Researcher: The target is a ribosomal protein S18 acetylase RimI-like enzyme from Actinomycetes: MESRTATEDDVDAIVALVAHAYRGTGGEPGWTTEAHLFTGPRADAALVRETMRSPGNTLIVAEDHGTVVGCCTVTDQGETDQGRTAYFGLFAVSPNVQGAGLGKALLAEAERVAREVLGATAMIMTVISTRDDLLAWYERRGYRRTGEITPFPAEHAVFLRPGVVVELETLAKQLGGTTVIHGTDDPSRALG

The starting design is a 64-residue minibinder: MSNAQFLDYLWFAMDRVFELGPERMERAIEILYPFYRRRATERQLELVDEVFAELREELERKRQ

Modelled complex:
């Protein structure tokens, strides 16, 4: 697996990866929704392009034998109460290479970019607070639950089931200590 | 809302709204379009308009 900054040629592959991760479905054999999976709107590509071009943002792809199999973003947040801070997002890994430690390797590369390119001393991300599997996964990589809870914007209740409340918890890690996260765990699941 | 959160929320919202039935989709567009437009930077306005134009196209397809 090799990682690099995304280019325009990667847009369609990134859209496919992220659609699998965020929509919870894939082009898995025998598993499609009627309307949607591979006819995604032009806006998916536009979102990827804006992500690539946004100031202070780095979109990283991971390749395996010339195929894009993972992606993530590292975004400059400037100074926060955590110090010089980067934000980790848009994290998606192909299910076809699950169990290869790809998610862990991508997070480690994002941490390297945060330190070396952005000069960050901290990395943060937000996780839906009820996603115990993701929380545990990040904790195994040295992230701590800060307890900072941000309500999901109230207008977004329109697409949630009645009475569901979504809260986002910020996780944080100080960079520049020991090395990139090693070990065993799963390729990450969809953030979201 | 940070710039990173704006794009994450917009993408998340688009994907969820895209899957709604027509009545809820129409309501979501009515609520979320002004929400995102009000918060967009100048460079983000075209993206927001493109996202919501395509959601409206999908709404029309679902009603047929």
């Amino acid at each position: 697996m090799e990682s690099r900054t995304a280019t325009e040629d990667d847009v369609d592959a990134i859209v496919a990866l992220v659609a699998h991760a965020y929509r919870g479905t894939g082009g898995e054999p025998g598993w499609t929704t009627e309307a949607h999976l591979f006819t995604g709107p032009r806006a998916d590509a536009a979102l990827v392009r804006e992500t690539m071009r946004s100031p202070g943002n780095t979109l990283i792809v991971a390749e395996d034998h010339g195929t894009v199999v993972g992606c993530c973003t590292v975004t400059d947040q400037g100074e926060t109460d955590q110090g010089r801070t980067a934000y980790f997002g848009l994290f998606a890994v192909s299910p076809n290479v699950q169990g290869a430690g790809l998610g862990k390797a991508l997070l480690a590369e994002a941490e390297r970019v945060a330190r070396e390119v952005l000069g960050a001393t901290a990395m943060i991300m937000t996780v839906i607070s009820t996603r115990d599997d993701l929380l545990a996964w990040y904790e195994r990589r040295g992230y701590r639950r800060t307890g900072e809870i941000t309500p999901f914007p109230a207008e977004h209740a329109v697409f949630l089931r009645p009475g569901v409340v979504v809260e986002l918890e910020t996780l944080a890690k100080q960079l520049g200590g020991t090395t990139v996260i090693h070990g065993t765990d799963d390729p990450s699941r969809a953030l979201g | 809302m940070s710039n990173a959160q704006f794009l994450d929320y917009l993408w998340f919202a688009m994907d969820r709204v895209f899957e709604l039935g027509p009545e809820r989709m129409e309501r979501a567009i009515e609520i979320l379009y002004p929400f995102y437009r009000r918060r967009a930077t100048e460079r983000q306005l075209e993206l927001v308009d493109e996202v919501f134009a395509e959601l409206r196209e999908e709404l029309e397809r679902k009603r047929q």

How does it sit?

Modeller: The structures are modelled, so every binding effect here is a prediction rather than a measurement. The binder's first helix sets Trp11 among target Val18, Leu47, Val48 and Leu90, and Phe12 against target Phe152 and Phe159. Its second helix lies along target Glu155 to Phe159, and its third reaches target Arg42 and Glu50.

Researcher: With this as the parent, does the variant taking methionine 1 to arginine, tyrosine 9 to histidine, phenylalanine 12 to glutamine and arginine 24 to serine bind less well?

Modeller: Yes, it is predicted to bind less well, and in a different pose. Binder positions 9 and 12 leave target Phe152 and form hydrogen bonds around target Thr126, while position 24 loses its bonds to the target backbone. The lost aromatic packing may matter, but no replacement is isolated.

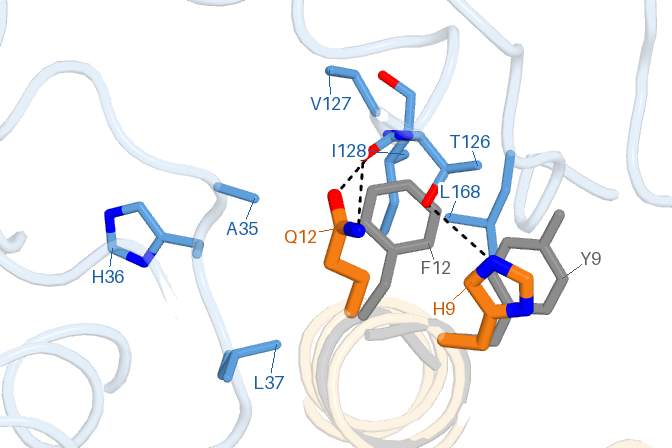
Phenylalanine 12 to glutamine and tyrosine 9 to histidine, with the old binder laid onto the new pose, old side chains gray, new ones orange, and target residues including Thr126, Ile128 and Leu168 blue. The close-ups each come from a single predicted structure, whose polar contacts are dashed; the text goes by what most predictions agree on, which may be fewer bonds.

Researcher: How would binding shift with leucine 7 to methionine?

Modeller: It would probably not shift in the model, so the parent stays. This first-helix side chain still rests on target Glu50 and now also reaches target Leu47, apparently an even trade between similar hydrophobic residues.

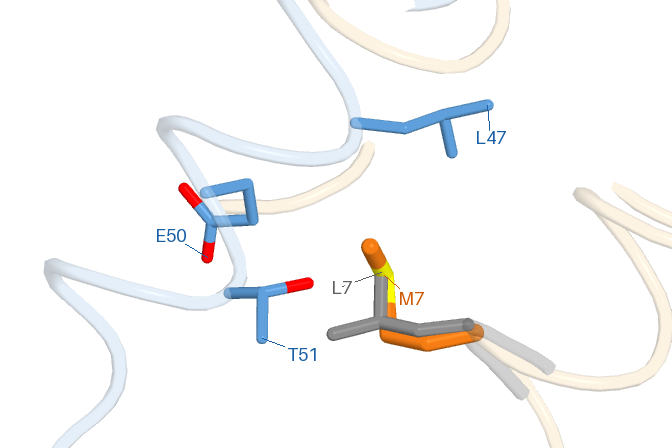
Leucine 7 to methionine, beside target Leu47, Glu50 and Thr51.

Researcher: Is binding impaired by leucine 10 to valine, aspartate 15 to tyrosine, arginine 43 to histidine and glutamate 54 to alanine?

Modeller: No, predicted binding is preserved, and the parent stays. Binder Val10 still meets target Leu47, while Tyr15 lies against target Ala19 and Tyr22 and hydrogen-bonds to target Asp44. Salt bridges to target Arg23, Glu50 and Arg42 disappear, so gains and losses may cancel.

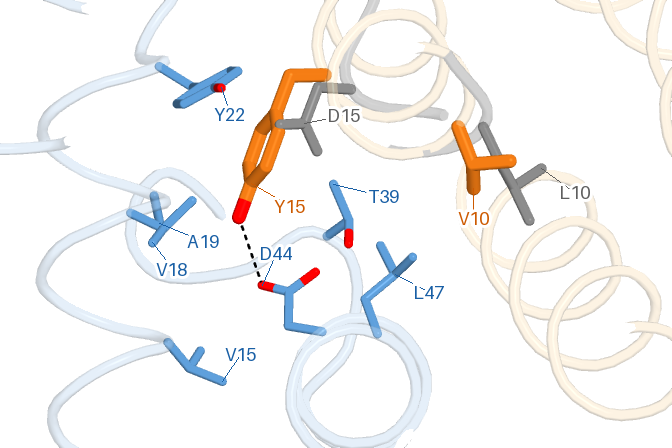
Aspartate 15 to tyrosine and leucine 10 to valine, with target Ala19, Tyr22, Asp44 and Leu47.

Researcher: Does the variant with tryptophan 11 to methionine, alanine 13 to leucine, arginine 24 to alanine and phenylalanine 35 to tyrosine bind less well than the parent?

Modeller: Yes, far less well by prediction, and it is dropped. No reliable placement emerges, so I cannot describe new contacts. Removing binder Trp11 from its hydrophobic pocket is one suspect, but the other positions all touched the target stretch from Pro153 to Leu160.

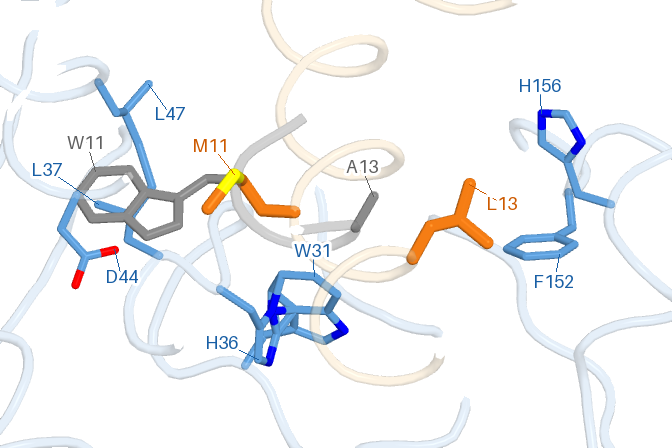
Tryptophan 11 to methionine and alanine 13 to leucine, with target Leu47, Phe152 and His156.

Researcher: How would binding respond to aspartate 8 to serine, alanine 28 to glycine, tyrosine 36 to asparagine and valine 51 to leucine?

Modeller: It is expected to weaken greatly, so the parent stays. The variant's pose is uncertain. In the parent, Asp8 hydrogen-bonds to target Tyr87 and Tyr36 to target His156. Either bond could matter, and glycine may also destabilize the second helix.

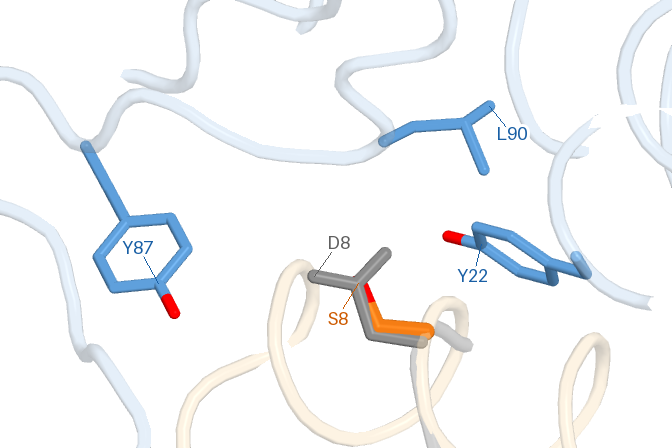
Aspartate 8 to serine, with target Tyr22, Tyr87 and Leu90.

Researcher: Is binding impaired by arginine 38 to histidine?

Modeller: No, it is predicted to hold, and the parent is unchanged. This second-helix arginine only grazes target Glu155, and histidine finds no lasting partner, so there seems little to lose.

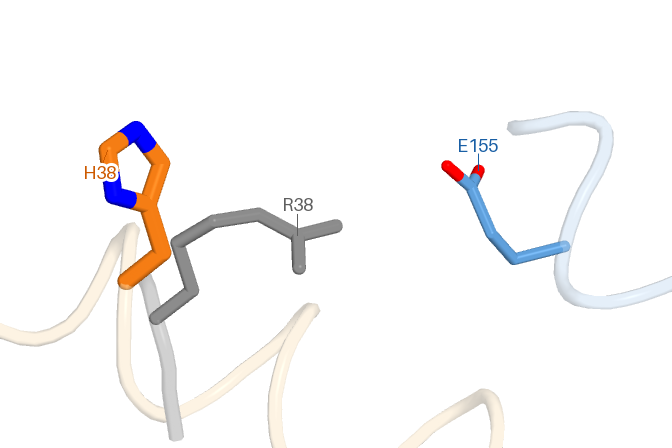
Arginine 38 to histidine, with target Glu155.

Researcher: Does the tyrosine 36 to phenylalanine variant bind less well?

Modeller: Yes, computed binding is much weaker, with no dependable pose, so tyrosine stays. Binder Tyr36 both leans on target His156 and hydrogen-bonds to it. Phenylalanine lacks only the hydroxyl, which suggests that this bond helps position the second helix.

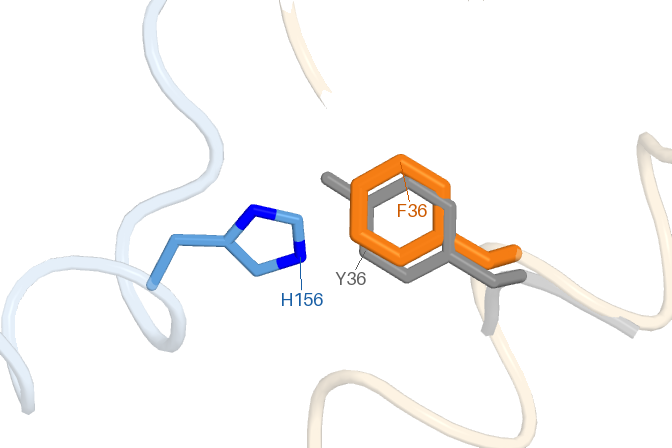
Tyrosine 36 to phenylalanine, with target His156.

Researcher: How would binding shift if the binder took on arginine 16 to lysine and phenylalanine 18 to aspartate?

Modeller: It would likely weaken, by prediction, so neither is kept. Binder Lys16 still touches target Phe159. Position 18 trades packing against target Pro41 for a salt bridge with target Arg23, and the second helix loses contacts at target Val158 and Leu160. The new charge pair may not repay those losses.

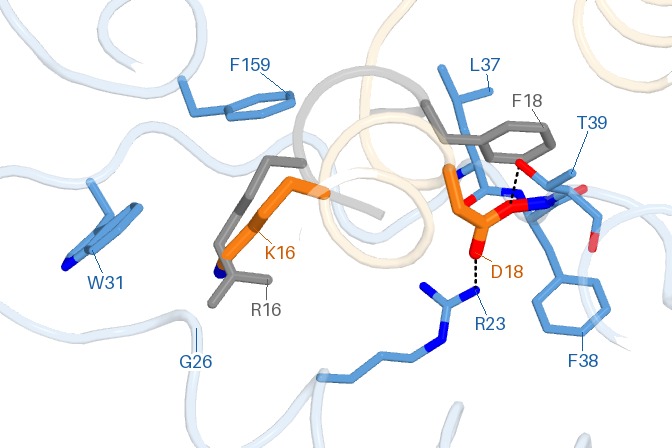
Arginine 16 to lysine and phenylalanine 18 to aspartate, with target Arg23, Phe38, Thr39 and Phe159.

Researcher: Is binding impaired by tryptophan 11 to phenylalanine with alanine 13 to tyrosine?

Modeller: Yes, severely in the prediction, so the parent stays. Without a trustworthy pose I can only infer why: phenylalanine may underfill the tryptophan's pocket, or tyrosine may crowd target Phe159, where alanine fitted.

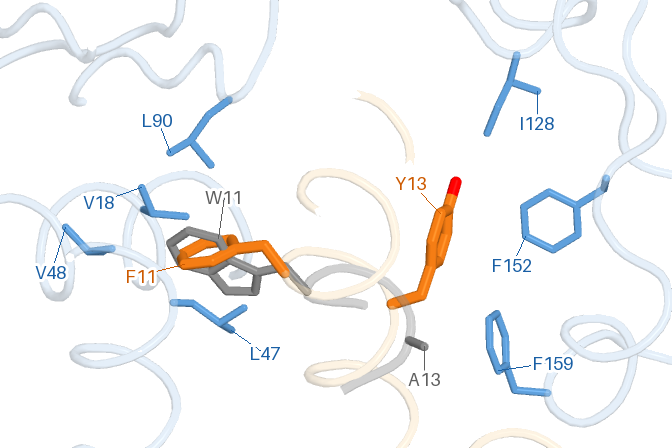
Tryptophan 11 to phenylalanine and alanine 13 to tyrosine, with target Val18, Val48, Leu90 and Phe159.

Researcher: Does the variant with glutamine 5 to glutamate and leucine 47 to phenylalanine bind less well?

Modeller: No, it is predicted to bind better and becomes the parent. Binder position 5 has no lasting contact either way. Binder Phe47, in the third helix, covers target Ala46, Leu47 and Glu50 as leucine did, perhaps more fully, though its effect is not isolated. Binder Trp11 and Gln44 gain hydrogen bonds to target Thr51 and Glu50 respectively, while some second-helix contacts go.

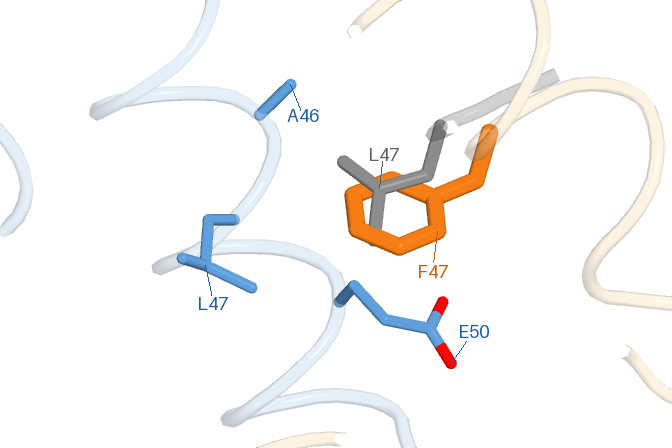
Binder leucine 47 to phenylalanine, with target Ala46, Leu47 and Glu50.

Researcher: How would binding shift with aspartate 15 to isoleucine?

Modeller: It is expected to strengthen, and this variant becomes the parent. Aspartate lay against target Tyr22 and Arg23, bonding to the latter's backbone. Isoleucine nestles among target Val18, Tyr22 and Phe38, a largely nonpolar patch that plausibly suits a hydrocarbon better than a charge.

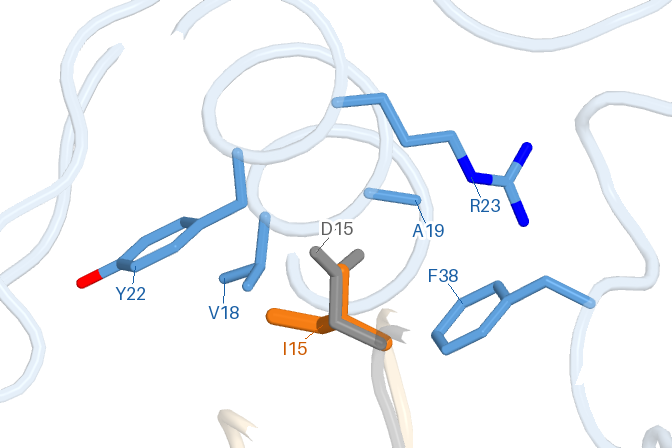
Aspartate 15 to isoleucine, with target Val18, Tyr22, Arg23 and Phe38.

Researcher: Is binding impaired by arginine 16 to methionine and valine 17 to leucine?

Modeller: Yes, modelled binding is impaired, and the parent stays. Both positions still touch target Phe159. Elsewhere, contacts with target His156 and Gly40 go and one with target Ala43 returns, which does not clearly explain the decline.

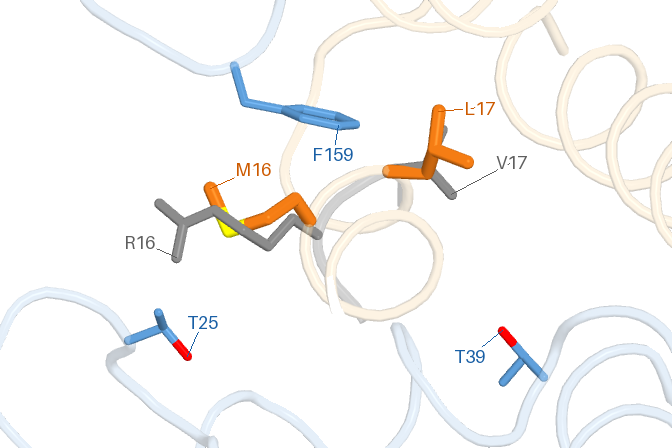
Arginine 16 to methionine and valine 17 to leucine, with target Thr25, Thr39 and Phe159.

Researcher: Does the variant combining leucine 7 to phenylalanine, arginine 16 to methionine, valine 17 to isoleucine and glutamate 54 to leucine bind less well?

Modeller: No, it is predicted to bind better, and all four carry forward. Where binder Leu7 only brushed the surface, Phe7 lies across target Leu47, Glu50, Thr51 and Ser54. Binder Met16 and Ile17 stay on target Phe159. Binder Leu54 keeps packing against target Arg42 and Ala43, without glutamate's salt bridge and hydrogen bonds. The added ring is a plausible contributor, but the credit cannot be divided.

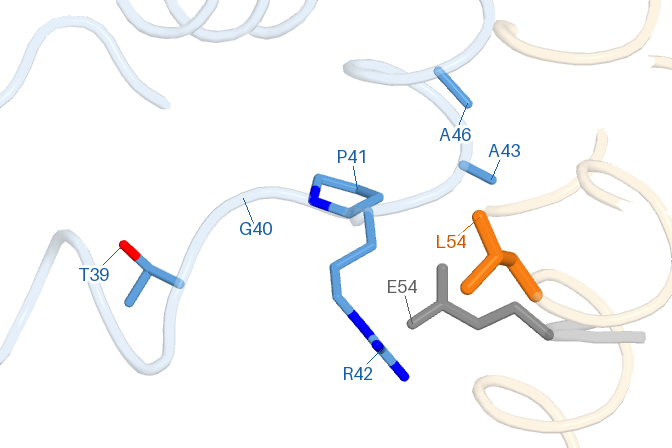
Glutamate 54 to leucine, with target Gly40, Arg42 and Ala43.

Researcher: How would binding shift with phenylalanine 7 to alanine and methionine 16 to glutamine?

Modeller: It is predicted to weaken sharply, so the parent stays. Binder Ala7 scarcely reaches target Thr51, and nearby binder Asn3, Asp8 and Trp11 lose hydrogen bonds. Binder Gln16 still meets target Phe159, so I suspect the missing ring, although glutamine may contribute.

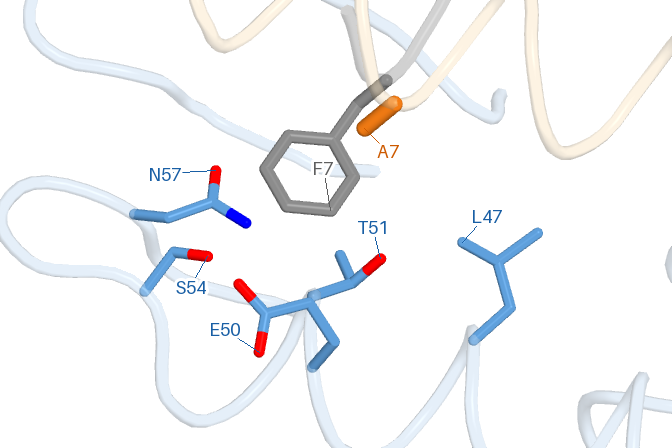
Phenylalanine 7 to alanine, with target Leu47, Glu50, Thr51 and Ser54.

Researcher: Is binding impaired by isoleucine 15 to threonine and leucine 20 to methionine?

Modeller: Yes, predicted binding is impaired, and neither is kept. Binder Thr15 retains target Tyr22 but loses target Val18, while Met20, in the binder's loop, still touches target Phe159. That fits a preference for nonpolar bulk at position 15, without proving it.

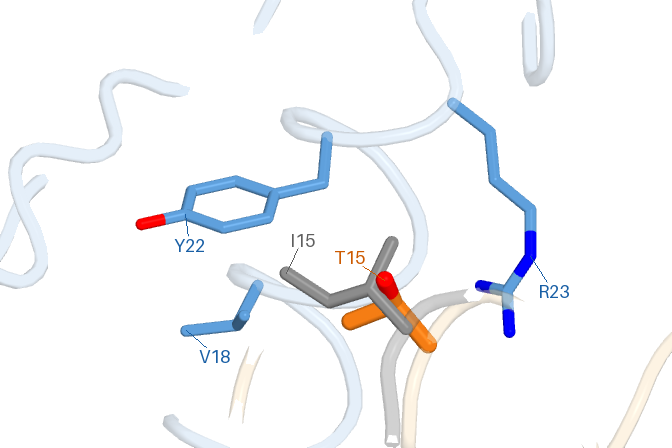
Isoleucine 15 to threonine, with target Val18, Tyr22 and Arg23.

Researcher: Which design is best overall?

Modeller: The current parent, carrying Glu5, Phe7, Ile15, Met16, Ile17, Phe47 and Leu54, has a confidently modelled interface and is predicted to bind far better than the start: MSNAEFFDYLWFAMIMIFELGPERMERAIEILYPFYRRRATERQLEFVDEVFALLREELERKRQ

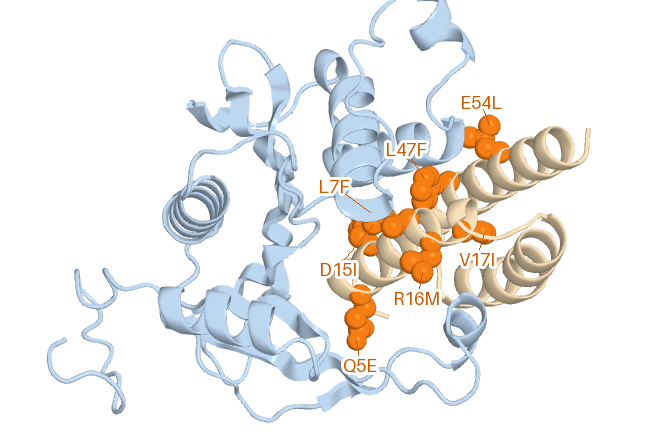
The whole final complex, target pale blue and binder pale orange, with side chains that differ from the start as orange spheres.

Researcher: What does this target want from a binder?

Modeller: The predictions favor a broad hydrophobic face with a few well-placed hydrogen bonds. On the binder's first helix, that means tryptophan at 11 for the pocket, isoleucine at 15 beside target Val18 and Tyr22, a large nonpolar residue such as phenylalanine at 7, and aromatics at 9 and 12 against target Phe152. On the second, they favor tyrosine at 36, with its hydroxyl bonded to target His156. On the third, phenylalanine at 47 and leucine at 54 accompany predicted gains. The evidence is cleanest for positions 15 and 36, since the other preferences rest on grouped replacements.

The predictions argue against removing the hydroxyl at binder position 36 and, less certainly, against shrinking 7 or 11, enlarging alanine 13, or swapping the aromatics at 9, 12 and 18 for polar residues. Salt bridges alone are a poor guide, as a variant can gain one yet be predicted weaker, or lose one yet be predicted stronger.